The target is a DUF192 domain-containing protein from an unclassified Candidatus Hadarchaeia.

Target sequence: MRLVNLTTGKLLASEVELADTFWRRFRGLMLRGKFQQGKALLFKFPKPGRRSVHMWFVRFSIDLVYLDSSFRVVELRAQLKPWRFYRPRATVSYLIELPAGTISRVRVEVGHEISLEGKR

Starting nanobody, numbered straight along the chain: QVQLQESGGGLVQAGGSLRLSCAVSGSISSLNILGWYRQAPGKQREFVASILSRGITEYRDSVKGRFTISRDNAKNTVYLQMNSLKPEDTAVYYCNALKAVDGHVGDTDLYWGQGTQVTVSS

Structures and outcomes alike are computed here, not measured, and any of the predicted binding effects may be wrong.

In the starting design, the first parent, Ile33 in CDR1 rests against the target's Trp56 and Phe57, and Leu52 in CDR2 touches the same Phe57. What happens when isoleucine 33 changes to valine and leucine 52 to tryptophan?

The variant is expected to be a much weaker binder, so the parent stays. The model finds no reliable placement for it, leaving no new contacts to read. Valine is smaller and tryptophan much bulkier, so either change may spoil the fit; the trial cannot say which.

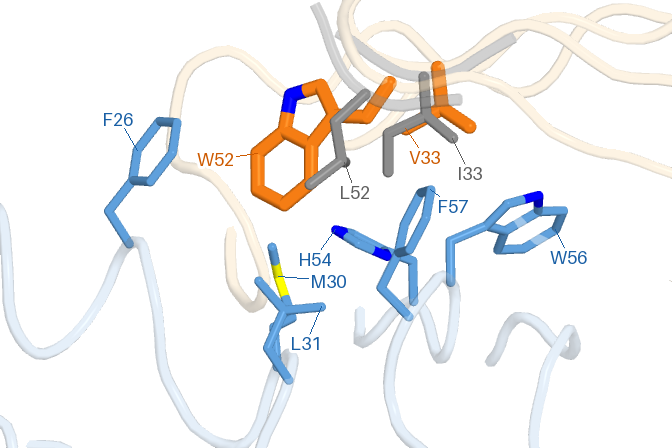
Leucine 52 to tryptophan and isoleucine 33 to valine, with the old side chains gray, the new ones orange and target residues including Met30, Trp56 and Phe57 blue. In every panel, a dashed line is a polar contact in that particular model; some don't hold up in repeat predictions, and the text doesn't count them.

Gly106, in CDR3, pairs backbone to backbone with the target's Ser52. How does the parent fare with glycine 106 to asparagine, together with isoleucine 33 to threonine, at the position facing Trp56 and Phe57?

It ranks far lower, and the parent is kept. Again the predicted complex is too uncertain to show where the new residues go. Threonine brings polarity to an aromatic contact and asparagine adds a side chain where glycine has none; both are plausible causes.

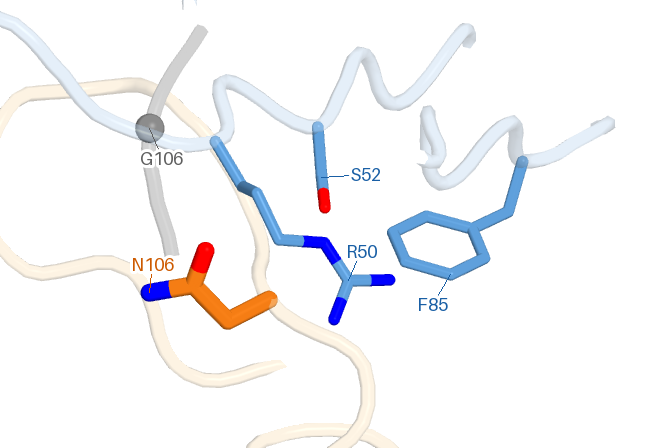
Glycine 106 to asparagine, laid onto the earlier design's pose, near the target's Arg50, Ser52 and Phe85.

Three changes come next: serine 50 to glycine in CDR2, and asparagine 96 to leucine and threonine 108 to asparagine in CDR3. Ser50 touches the target's Phe57 and Trp83, Asn96 only grazes Trp56, and Thr108 lies on Phe85. Does the trio help?

The variant is predicted to bind far worse, and the parent stands. No trustworthy pose emerges, so the contacts offer no explanation, and the three changes cannot be separated.

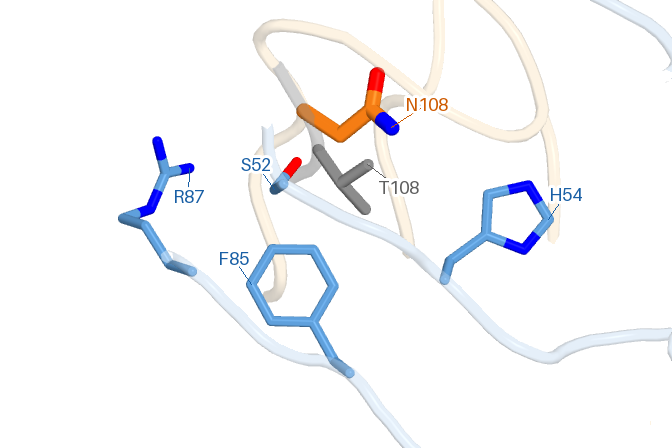
Threonine 108 to asparagine, near the target's Ser52, His54, Phe85 and Arg87.

Suppose threonine 108, on the target's Phe85, changes to phenylalanine, while lysine 99, a CDR3 residue with no steady target contact, changes to arginine. What then?

This variant is predicted to bind more tightly and becomes the parent, with both changes carried forward. Phe108 reaches Ser52, His54, Phe85 and Arg87, and its backbone hydrogen-bonds to Arg87. Nearby, Leu110 gains Phe85 and the backbone of Gly103 bonds to His54. Arg99 still has no steady contact, so the larger aromatic side chain at 108 is the likelier source of the gain.

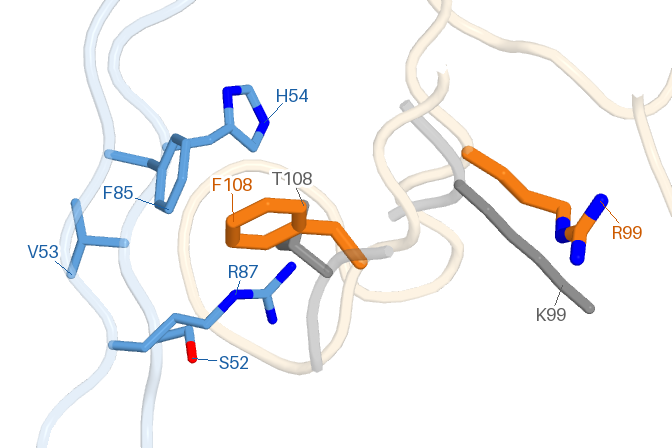
Threonine 108 to phenylalanine and lysine 99 to arginine, near the target's Ser52, Val53, His54, Phe85 and Arg87.

Can the new Phe108 give way to glutamate, alongside serine 50 to tyrosine? Ser50 still sits against the target's Phe57 and Trp83, and Phe108 has the contacts just described.

The answer is a far weaker predicted binder, and the parent remains. The pose is not dependable. Glutamate puts a charge where an aromatic ring had lain against Phe85, which may hurt, but the much bulkier tyrosine could equally be at fault.

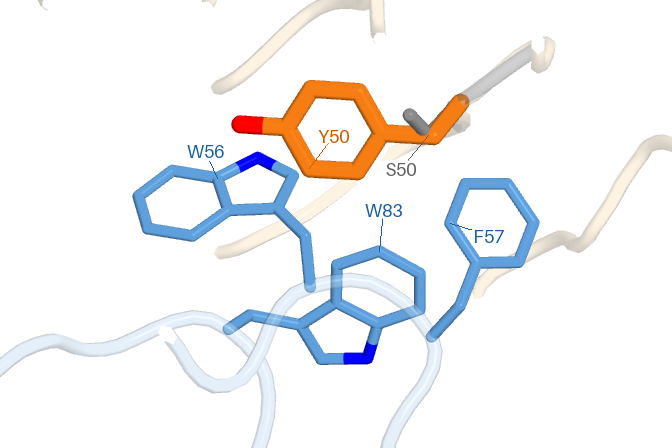
Serine 50 to tyrosine, laid onto the earlier design's pose, near the target's Trp56, Phe57 and Trp83.

His104, in CDR3, is richly connected: its backbone pairs with the target's Phe26 and His54, its side chain hydrogen-bonds to Glu97 and to the backbone of His54, and it touches Gly28 and Met30. What if histidine 104 changes to aspartate, glycine 103 to glutamate, and isoleucine 56, which rests on Leu31 from CDR2, to phenylalanine?

The variant ranks lower, and the parent is retained. The pose shifts. Phe56 keeps Leu31 and adds Phe57, and Glu103 forms a salt bridge with Arg25, but Asp104 merely brushes Lys47. Leu98 also loses Trp56. Perhaps the lost histidine contacts outweigh the new salt bridge, though the changes came together.

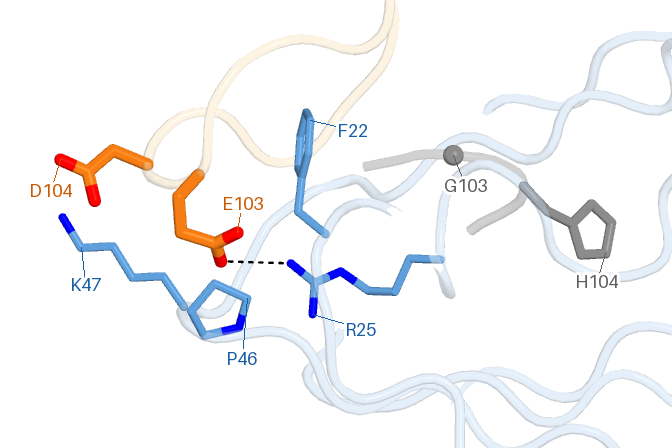
Histidine 104 to aspartate and glycine 103 to glutamate, with the old binder laid onto the new pose, near the target's Phe22, Arg25, Pro46 and Lys47.

Three more CDR3 changes follow: aspartate 102 to glutamate, valine 105 to proline, and phenylalanine 108 back to threonine. Asp102 just grazes the target's Phe22 and Phe26, while Val105 lies among Phe43, Phe45, Arg51, Val53 and Leu95. Phe108 holds its patch around Phe85. Is this a step forward?

It is expected to be a stronger binder, and all three changes enter the new parent. The binder settles differently: Glu102 rests on Phe22, Thr108 on Phe26, and Pro105 only skims Arg50 and Ser52. Asn32 and Ile33, both in CDR1, gain Phe26, although His104 loses its backbone bond there. The contacts do not show which change matters most.

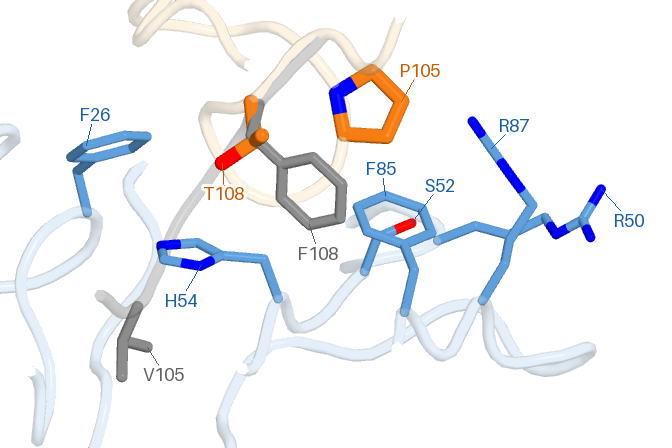
Valine 105 to proline and phenylalanine 108 to threonine, with the old binder laid onto the new pose, near target residues including Phe26, Ser52, His54 and Phe85.

In this new pose, what does threonine 108 to phenylalanine do, paired with isoleucine 51 to leucine in CDR2? Thr108 touches the target's Phe26, and Ile51 barely meets Phe57.

The pair ranks higher and is carried forward as the parent. Phe108 now covers Phe26, Ser52, Val53 and His54, while Leu51 is as marginal as isoleucine was. Ile33 gives up Met30. The broader reach of the phenylalanine probably accounts for the gain.

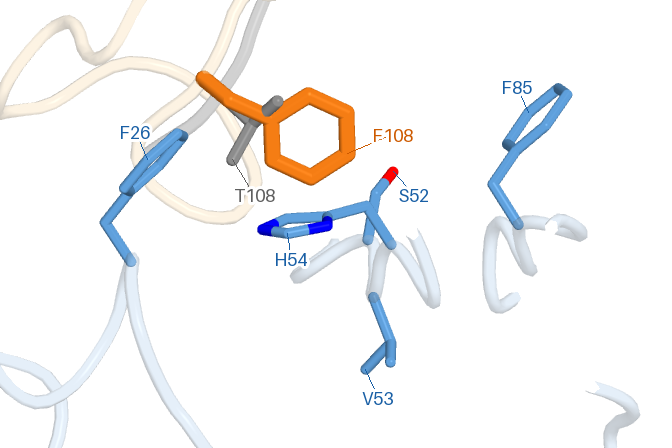
Threonine 108 to phenylalanine, near the target's Phe26, Ser52, Val53, His54 and Phe85.

Leu52 now touches the target's Met30, Leu31 and Phe57, and Leu110, late in CDR3, touches Trp56 and Phe85. Are leucine 52 to methionine and leucine 110 to valine acceptable?

The variant is predicted to bind about equally well, so the parent is unchanged. Met52 keeps all three contacts, Val110 only grazes Trp56, and Ile56 picks up Phe57. Methionine is similarly greasy and close in size to leucine, which may be why it fits.

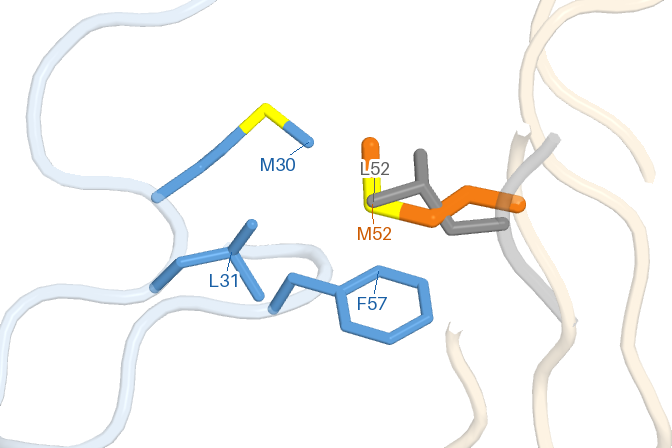
Leucine 52 to methionine, near the target's Met30, Leu31 and Phe57.

Would glutamate 102 to aspartate, with phenylalanine 108 to threonine, keep the parent's strength? Glu102 sits on the target's Phe22, and Phe108 spans Phe26 to His54.

It is predicted to bind far more weakly, and the parent holds. Asp102 keeps Phe22 and even gains a salt bridge with Arg25, but Thr108 touches only Phe85, and Asp107 loses Phe22. Shrinking the side chain at 108 is a plausible part of the loss.

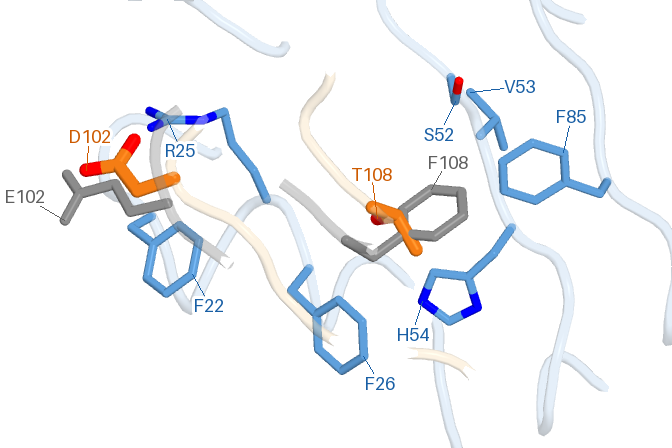
Phenylalanine 108 to threonine and glutamate 102 to aspartate, near target residues including Phe22, Arg25, Phe26 and Phe85.

The same phenylalanine 108 to threonine change can be paired instead with histidine 104 to glutamine. In the current pose His104 just brushes the target's Arg51. Where does that leave the design?

It ranks lower, and the parent stays. Gln104 still only brushes Arg51, and Thr108 touches Phe26 and Phe85. Asp107 gains a salt bridge with Arg51, while the framework's Trp112 loses Trp56. The smaller residue at 108 again seems a likely contributor.

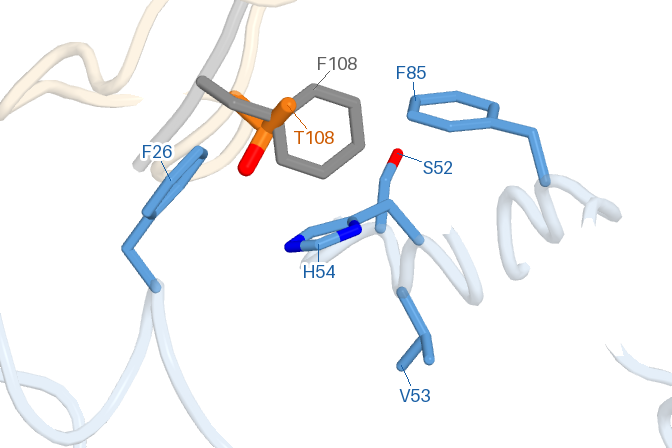
Phenylalanine 108 to threonine, near the target's Phe26, Ser52, Val53, His54 and Phe85.

What if three leucines change at once: leucine 52 to phenylalanine, leucine 98 to aspartate and leucine 110 to methionine? Leu98, in CDR3, lies against the target's His54 and Trp56; the other two keep the contacts already described.

The triple variant is expected to be a far weaker binder, and the parent is kept. No convincing complex is modelled. An acid replacing a greasy side chain beside Trp56 is a reasonable suspect, but nothing isolates it.

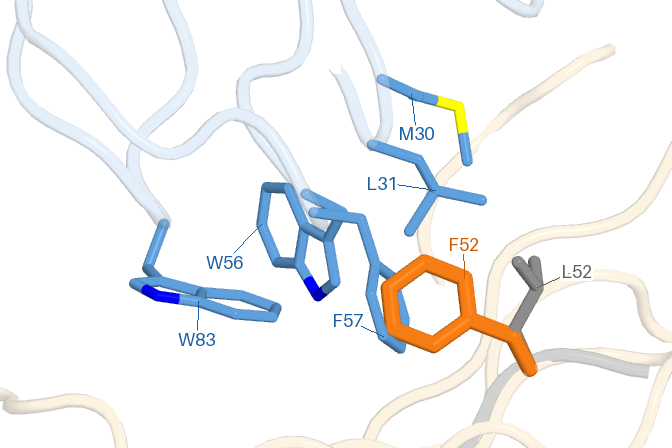
Leucine 52 to phenylalanine, laid onto the earlier design's pose, near target residues including Met30, Leu31, Phe57 and Trp83.

Glu58, in CDR2, touches the target's Phe57 and Trp83 and forms a salt bridge with Arg59. Asp107, in CDR3, touches Phe22 and bridges to Arg25. Do glutamate 58 to glutamine, aspartate 107 to asparagine and isoleucine 56 to valine preserve this?

The variant is predicted to bind far worse, leaving the parent in place. Gln58 keeps Phe57 and Trp83, and Asn107 keeps Phe22 and Arg25, but both salt bridges vanish. Val56 only grazes Leu31 and Phe57. Losing two negative charges that face arginines is the likeliest reason.

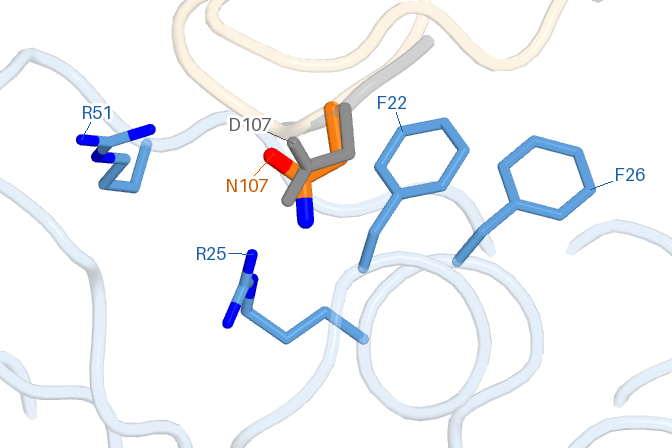
Aspartate 107 to asparagine, near the target's Phe22, Arg25, Phe26 and Arg51.

Ala100, in CDR3, nestles against the target's Phe22, Trp23 and Phe26. Is there room for alanine 100 to isoleucine, with glutamate 102 to tyrosine beside it on Phe22?

The pair ranks far lower, and the parent survives. Ile100 keeps Phe22 and Phe26 but not Trp23, and Tyr102 stays on Phe22. Elsewhere, Phe108 loses Phe26, Leu52 loses Leu31, and Asp107 trades Phe22 for a salt bridge with Arg51. The added bulk may push the loop out of place.

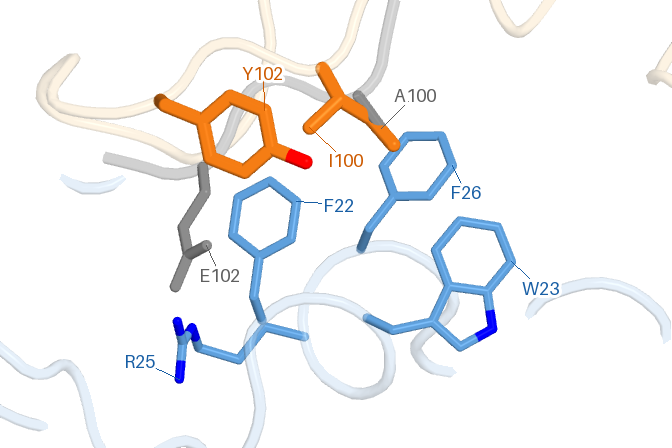
Alanine 100 to isoleucine and glutamate 102 to tyrosine, near the target's Phe22, Trp23, Arg25 and Phe26.

How does the parent respond to proline 105 back to valine, phenylalanine 108 to isoleucine, and valine 101 to serine? Pro105 skims the target's Arg50 and Ser52, Val101 grazes Phe22, and Phe108 covers Phe26 through His54.

It is predicted to bind more weakly, so the parent remains. Yet Val105 regains its five earlier neighbors, and Ile108 touches Ser52, Val53, His54 and Phe85, with a backbone hydrogen bond to Arg87. Asn32 loses Phe26 and Asn96 loses Trp56. With contacts both won and lost, the ranking has no clear explanation.

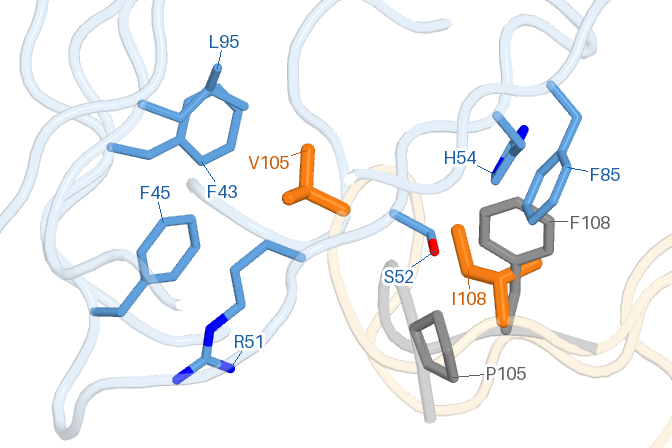
Phenylalanine 108 to isoleucine and proline 105 to valine, with the old binder laid onto the new pose, near target residues including Phe43, Arg51, His54 and Phe85.

Ile33 now lies against the target's Phe26, Trp56 and Phe57. Can isoleucine 33 to threonine, phenylalanine 108 to tyrosine and leucine 110 to arginine work together?

The combination is expected to be a much weaker binder, and the parent stands. The model cannot place it with any assurance. All three changes add polarity, and arginine adds a charge where leucine met Trp56 and Phe85, so a poorer match to greasy surfaces is likely.

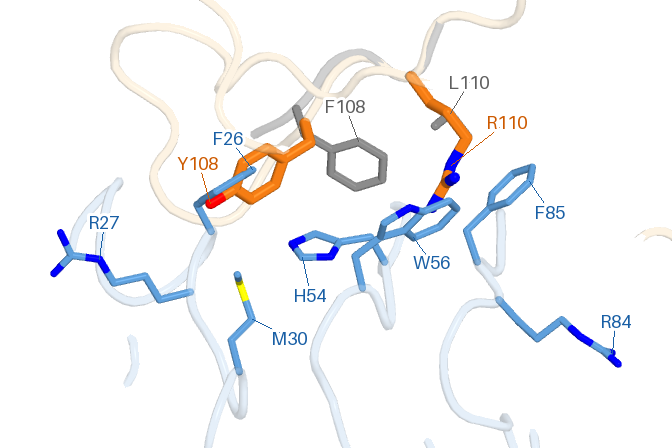
Phenylalanine 108 to tyrosine and leucine 110 to arginine, laid onto the earlier design's pose, near target residues including Phe26, Trp56 and Phe85.

Finally for CDR1, what do asparagine 32 to tyrosine and isoleucine 33 to leucine bring? Asn32 touches the target's Phe26, and Ile33 spans Phe26, Trp56 and Phe57.

The variant is predicted to bind far more weakly, and the parent is not replaced. Tyr32 touches Trp23 and Phe26, Leu33 keeps Trp56 and Phe57 but drops Phe26, and Leu98 gains Phe26. So large a fall is not explained by these contacts.

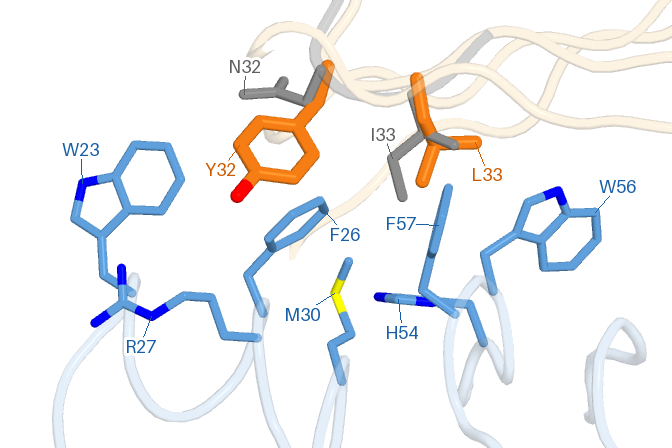
Isoleucine 33 to leucine and asparagine 32 to tyrosine, near target residues including Trp23, Phe26, Trp56 and Phe57.

Which design is best overall? It is the parent that came from isoleucine 51 to leucine with threonine 108 to phenylalanine. It also carries arginine 99, glutamate 102 and proline 105, and it ranks far higher than the starting design.

Final design: QVQLQESGGGLVQAGGSLRLSCAVSGSISSLNILGWYRQAPGKQREFVASLLSRGITEYRDSVKGRFTISRDNAKNTVYLQMNSLKPEDTAVYYCNALRAVEGHPGDFDLYWGQGTQVTVSS

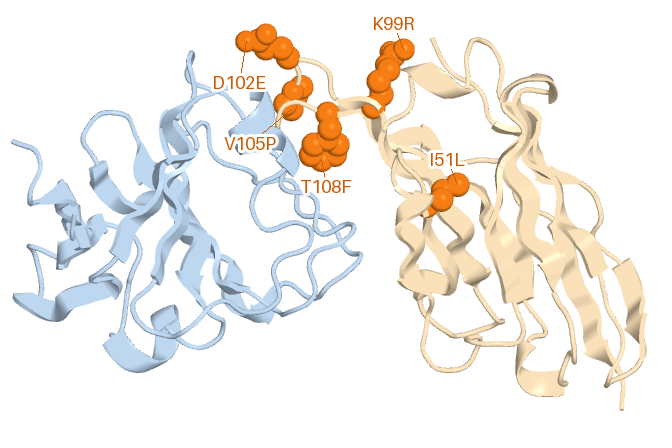
The whole final complex, with the target pale blue, the binder pale orange and the side chains that differ from the start shown as orange spheres.

What, then, does this target want from a binder? The predictions favor greasy side chains against its aromatic surface. Ile33, Leu52, Leu98 and Leu110 meet Phe26, Phe57, Trp56 and their neighbors. At 33, valine, threonine and leucine all appear only in much weaker variants, always with companions. At 52, methionine looks tolerable, while tryptophan and phenylalanine appear only in failed combinations.

Position 108 favors phenylalanine: both trials that introduce it rank higher. Threonine there is less clear, since it also came with one improvement, but asparagine, glutamate, isoleucine and tyrosine all came with losses.

Negative charge is favored at Glu58 and Asp107, facing Arg59 and Arg25. Small residues seem to suit positions 50 and 100, although serine 50 to glycine also came with a loss. Glutamate 102 and proline 105 belong to the best design, but their separate worth is untested.

What the predictions advise against is charge or extra polarity in the greasy patches, bulk in tight spots, and neutralizing the acids that face arginines. They also warn against judging by contacts alone: several variants keep or gain them and still rank lower.